The starting design is a nanobody modelled against the archaeal 50S ribosomal protein L18e. All structures and binding outcomes here come from computation, not from measurement.

Target: MKEKKENKNSKSAFWERAFSLLQKPRRSKKGMNLSRLSSITKEGDTVLVTDKLLGSGKMTHKLTIACDRFSASASALLKKAGCKVQSIAQLRKENPKGTGVMLVK

Starting nanobody: QVQLQESGGGLVQAGGSLRLSCAASGSISDFAYYTWYRQAPGKQREWVATMFSDDSTNYASSVEGRFTLSRDNAKNTVYLQMNSLKPEDTAVYYCNLRQDGDDYWGQGTQVTVSS

Residues are numbered sequentially along each chain, without an antibody numbering scheme. The nanobody sits against a helical surface, gathering Y33, W47, T50 and F52 around the target's F19. Its Y37, R45 and W105 meet the target's Q23, while S56 and N58 hydrogen-bond to the target's R92. Each candidate mutates the nanobody and is compared with the parent sequence, the best design so far.

Problem: What do Y33V, F52D and R98M do together?

Solution: The modelled interaction gets much weaker. In the parent sequence, Y33 of CDR1 and F52 of CDR2 cover target F19, and R98 of CDR3 rests against target L22. The candidate has no reliable pose; lost aromatic packing is one possible cause.

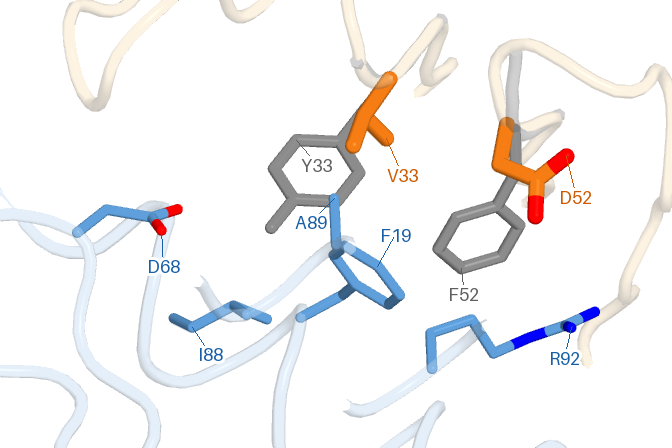
Y33V and F52D are overlaid on the parent pose near target F19 and R92, with old side chains gray, new ones orange and target residues blue. The close-ups each come from a single predicted structure, whose polar contacts are dashed; the text follows the consensus of the predictions, so the two can differ.

Problem: How does Y33K fare alone?

Solution: Predicted affinity is far lower. Y33 lies against target F19, I88 and A89 and hydrogen-bonds to D68. Lysine could in principle pair with D68, but no dependable pose emerges, suggesting that this greasy patch needs a ring.

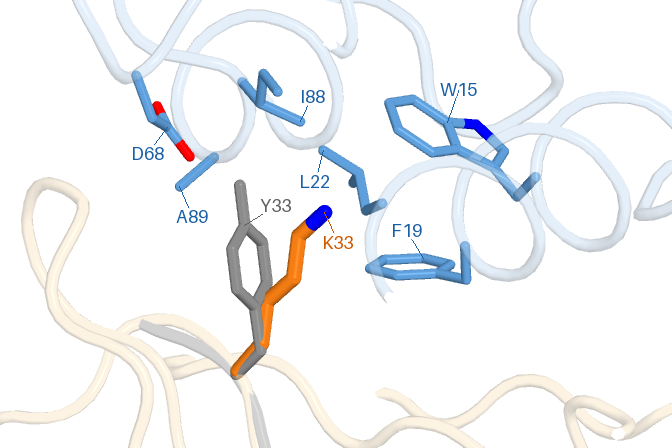
Y33K is overlaid on the parent pose beside target F19, D68 and I88.

Problem: What follows from adding a hydroxyl with F52Y?

Solution: It is predicted to destabilize the complex severely. F52 nestles against target F19 and R92, and with tyrosine the placement becomes uncertain. The site may have neither room nor a partner for the hydroxyl.

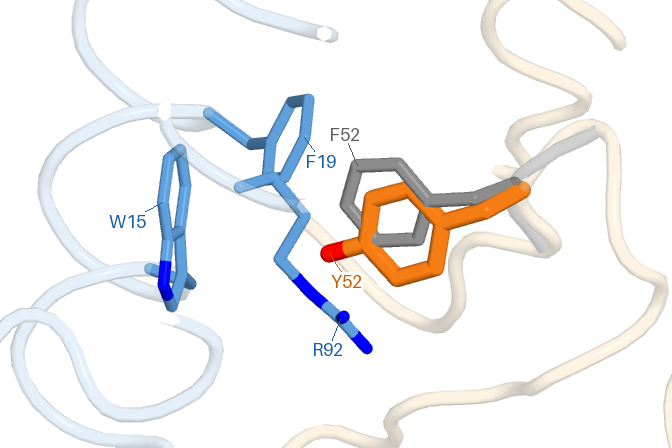
F52Y is overlaid on the parent pose near target W15, F19 and R92.

Problem: What happens with F52L and N58T in CDR2?

Solution: Predicted affinity drops sharply, and the binder finds no clear seat. Leucine is hydrophobic but lacks the flat face that F52 offers target F19, and threonine may be too short for N58's hydrogen bond to target R92. Either could be responsible.

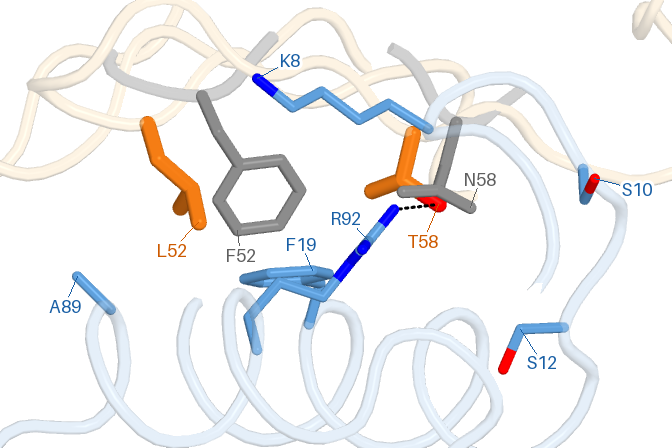
F52L and N58T are shown with target S12, F19 and R92.

Problem: What is the effect of D100P in CDR3?

Solution: The modelled interaction gets stronger, and this candidate becomes the parent sequence. Both residues only graze target D68, so the contacts do not explain the gain. Removing a negative charge near D68 or stiffening the loop might help.

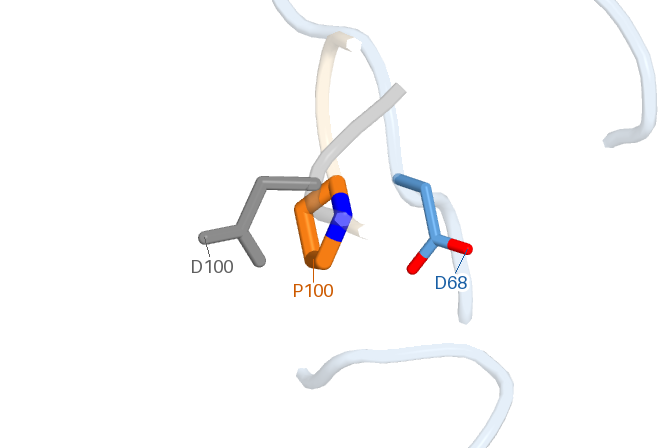
D100P is shown by target D68, with the old binder overlaid on the new pose.

Problem: How does R98W change things?

Solution: Predicted affinity is much lower. In this parent sequence, R98 hydrogen-bonds to the backbone of target L22. A bulky, rigid tryptophan probably cannot copy that reach, and the model yields no trustworthy pose.

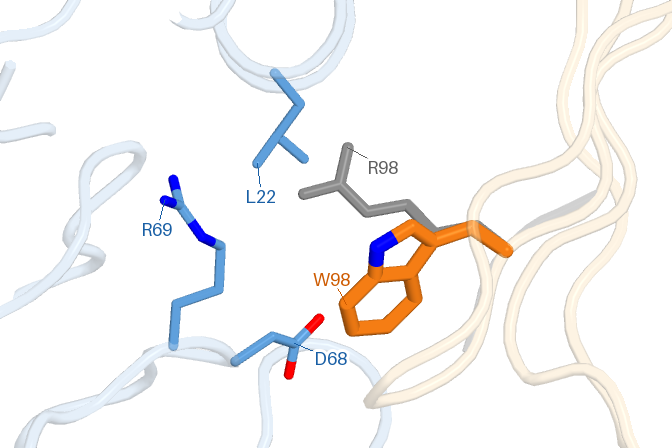
R98W is overlaid on the parent pose near target L22, D68 and R69.

Problem: What comes of S56Q, Y59N and P100N?

Solution: The modelled interaction gets weaker. Q56 gives up serine's hydrogen bond to target R92, while positions 59 and 100 remain marginal contacts. The binder's T57 and G101 gain backbone hydrogen bonds to target R92 and R26, apparently without compensating. No single mutation can be blamed.

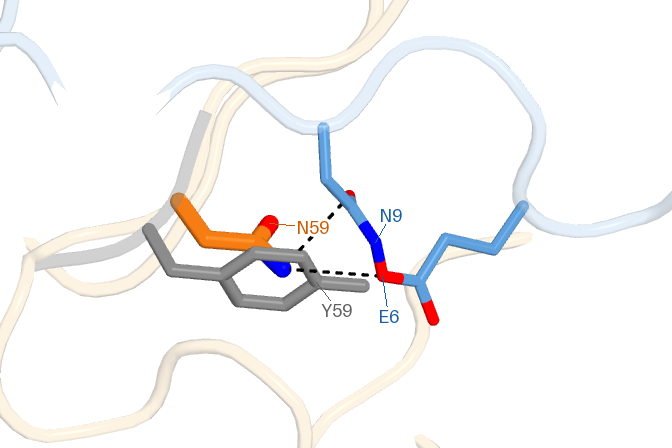
Y59N is shown with target E6 and N9.

Problem: What if F52Y is paired with Y59A?

Solution: The pair is predicted to destabilize the complex greatly, leaving its pose unresolved. Y59 only brushes target E6 and E16, whereas F52 presses against F19, A89 and R92. F52Y is the likelier cause, given its result alone.

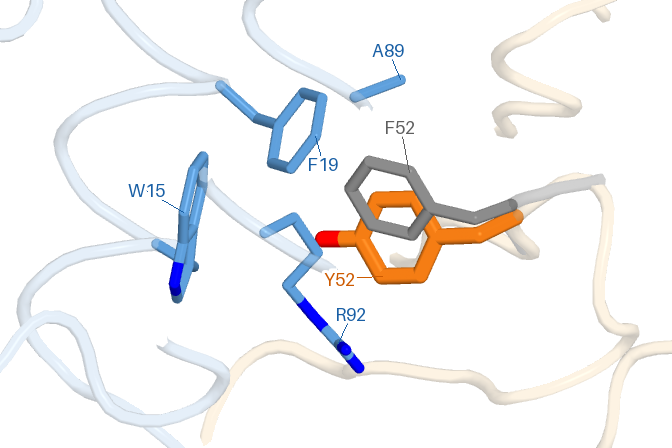
F52Y is overlaid on the parent pose among target F19, A89 and R92.

Problem: Where do F52Y, D55L and R98N lead?

Solution: They lead to far lower predicted affinity and no settled pose. Besides altering F52, they replace D55, which meets target K4 and N7, and shorten the side chain that bonds to target L22. F52Y may be sufficient explanation.

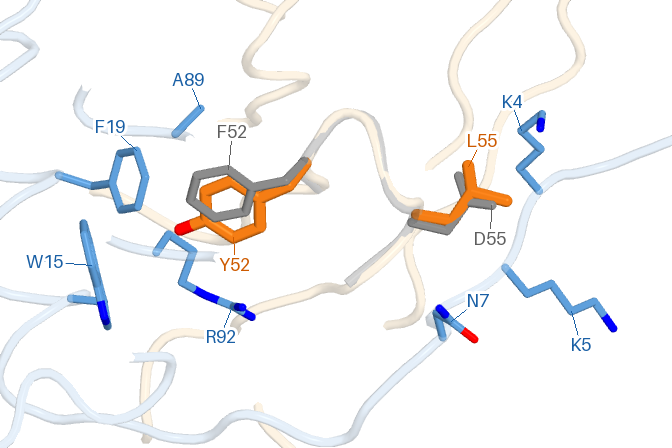
F52Y and D55L are overlaid on the parent pose near target K4, N7, F19 and R92.

Problem: How do S56V, P100N and G101L perform?

Solution: The modelled interaction is much weaker, with no credible placement. Valine cannot make S56's hydrogen bond to target R92. P100 and G101 merely skim target D68, but replacing both could reshape CDR3.

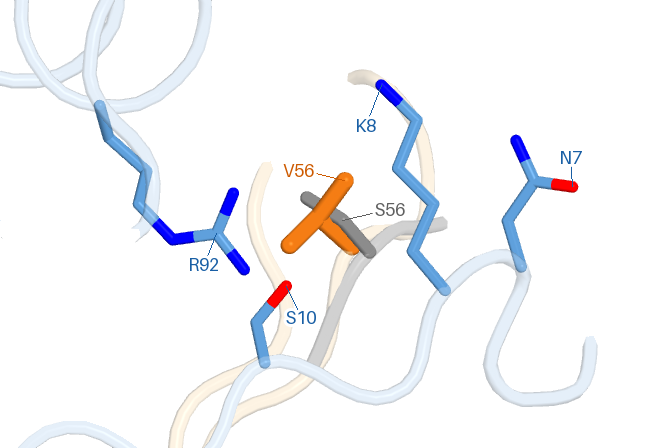
S56V is overlaid on the parent pose near target N7, K8 and R92.

Problem: What results from T50I, F52I and D54T?

Solution: Predicted affinity falls a long way, and the pose is in doubt. T50 and F52 both touch target F19, while D54's backbone bonds to target N7. Branched isoleucines may fit poorly against F19, though the effects cannot be separated.

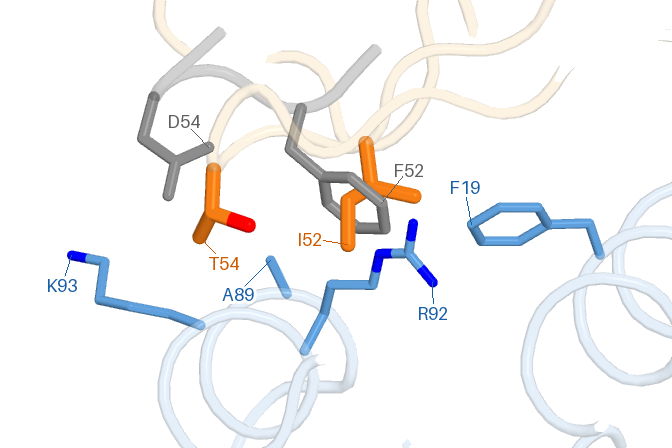
F52I and D54T are shown with target F19, A89 and R92.

Problem: What about F52P with P100T?

Solution: These are predicted to destabilize the complex heavily. Proline removes the ring facing target F19, A89 and R92 and may distort CDR2, which probably matters more than changing P100's faint contact with target D68. No convincing pose remains.

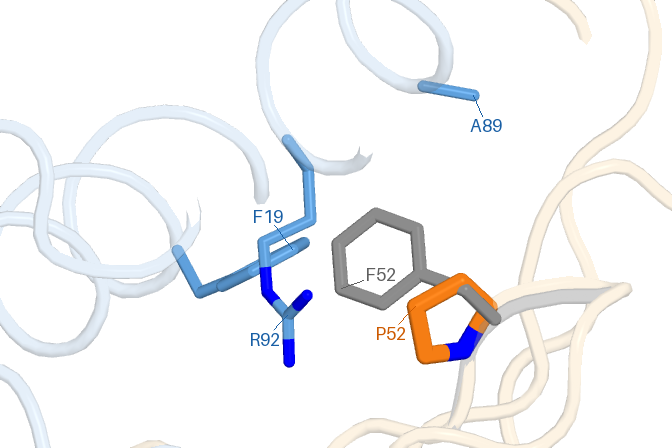
F52P is overlaid on the parent pose by target F19, A89 and R92.

Problem: What do N58Y and D102E bring?

Solution: Predicted affinity is higher, making this the new parent sequence. N58 hydrogen-bonds to target S10 and R92; Y58 instead spreads across S12, W15, R92 and P96 and bonds to the P96 backbone. The pose shifts, giving the binder's D54 a salt bridge with R92. Neither residue at 102 has a lasting target contact here, so the tyrosine is the likelier contributor, though it is not tested alone.

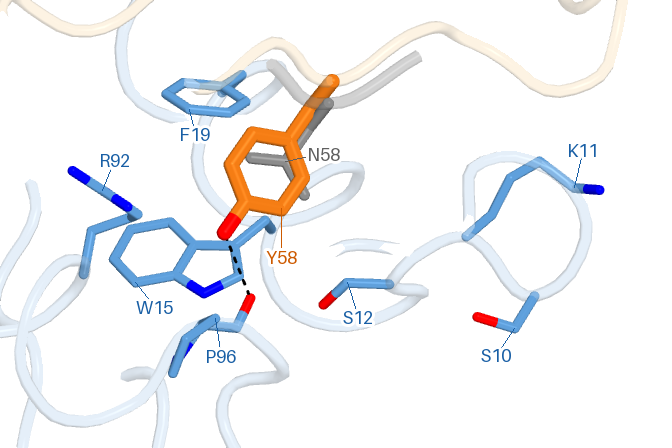
N58Y is shown with target S12, W15, R92 and P96.

Problem: How does the complex respond to Y33F, S56E and P100A?

Solution: The modelled interaction gets stronger, and all three mutations are carried forward. F33 trades tyrosine's hydrogen bond to target D68 for nonpolar contact with F19, I88 and A89. E56 loses serine's bond to target R92, and A100 draws back from D68. As the pose shifts, the binder's F52 leaves A89 and reaches W15. Better hydrophobic packing may outweigh the lost bonds.

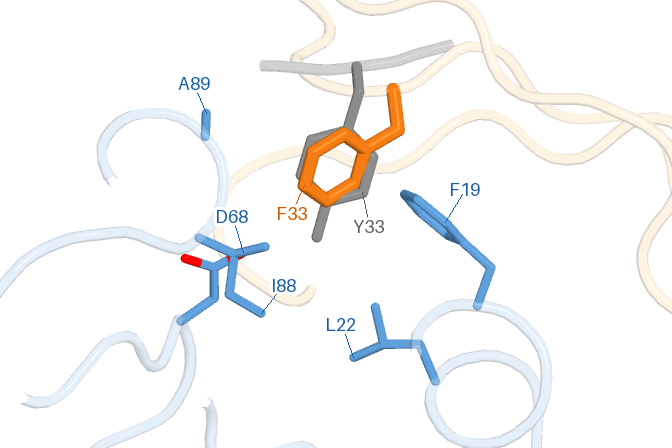
Y33F is shown with target F19, D68, I88 and A89.

Problem: What does F52E do?

Solution: The modelled interaction becomes far weaker, and the binder cannot be placed reliably. Glutamate might seem a partner for target R92, but F52 also lies against W15 and F19, where burying a charge is probably costly.

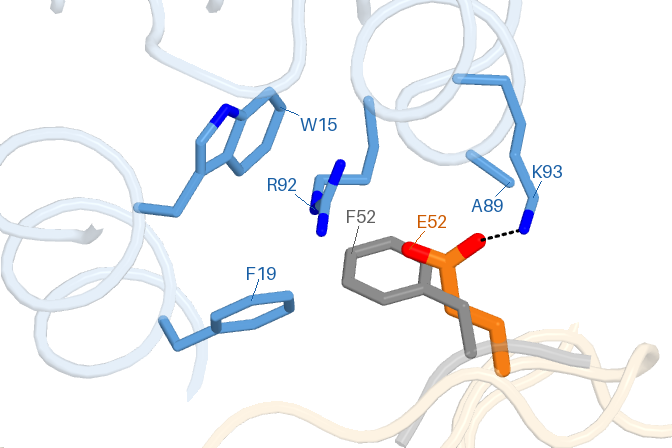
F52E is shown with target W15, F19 and R92.

Problem: What happens when F33Y and A100P restore earlier residues?

Solution: Predicted affinity is lower. Y33 regains its bond to target D68 and keeps I88 but leaves F19 and A89, while P100 leans on D68. In the shifted pose, the binder's Y37, F52 and Y58 lose contacts with target F19, W15 and P96, respectively. Since E56 remains, F33, A100 or both appear to matter.

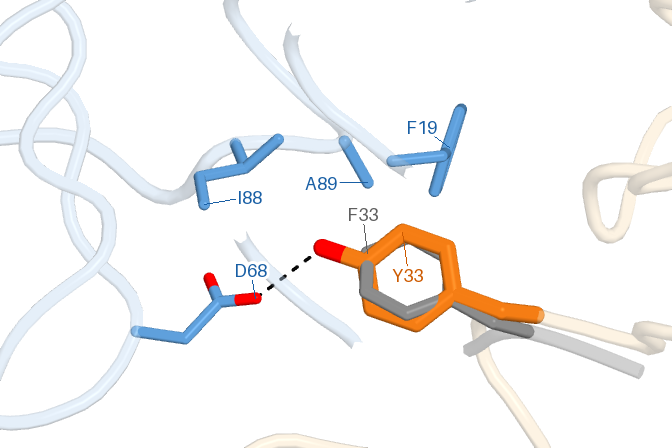
F33Y is shown with target F19, D68, I88 and A89.

Problem: What is the consequence of Y58Q?

Solution: It is predicted to destabilize the complex substantially. Q58 still touches target W15 but loses tyrosine's contacts with R92 and P96, including the backbone hydrogen bond. The binder's F52 also loses W15. This single mutation suggests that the ring both covers the patch and supports its neighbor.

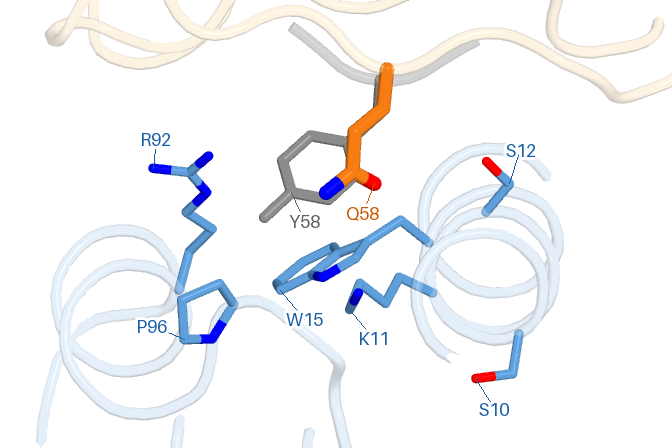
Y58Q is shown with target W15, R92 and P96.

The best design carries Y33F, S56E, N58Y, D100A and D102E. Its predicted affinity is far higher than the starting design's, and its interface is modelled with confidence.

Final nanobody: QVQLQESGGGLVQAGGSLRLSCAASGSISDFAFYTWYRQAPGKQREWVATMFSDDETYYASSVEGRFTLSRDNAKNTVYLQMNSLKPEDTAVYYCNLRQAGEDYWGQGTQVTVSS

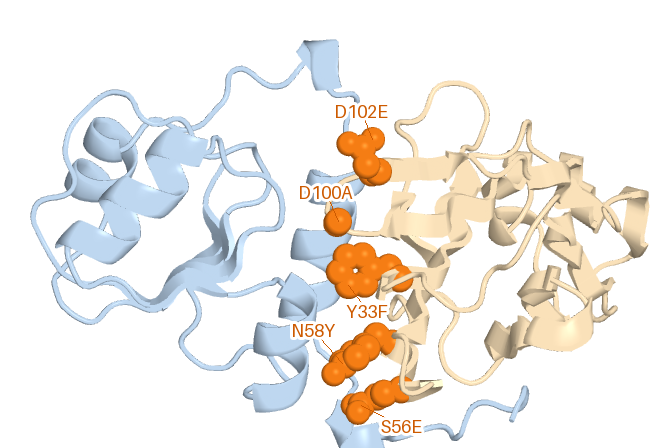
The final complex is shown with the target pale blue, the binder pale orange and side chains that differ from the start as orange spheres.

The predictions favor a binder that covers the target's W15, F19, I88 and A89 with aromatic rings. Phenylalanine at binder position 52 looks essential, as every candidate replacing it fares much worse. Position 33 wants a ring too, with phenylalanine favored in combination with A100. Tyrosine at 58 extends the interface to target P96, providing both packing and a hydrogen bond.

Around this core, the binder's W47 and T50 rest on target F19, and Y37, R45 and W105 hold Q23. In the final model, acidic D54 and E102 form salt bridges with target R92 and R26, although neither bridge is tested separately. Position 100 seems better small and uncharged near target D68, and arginine is the safest choice at 98. The predictions argue against charges at 33 or 52, even a hydroxyl at 52, and sacrificing hydrophobic packing for a hydrogen bond to D68.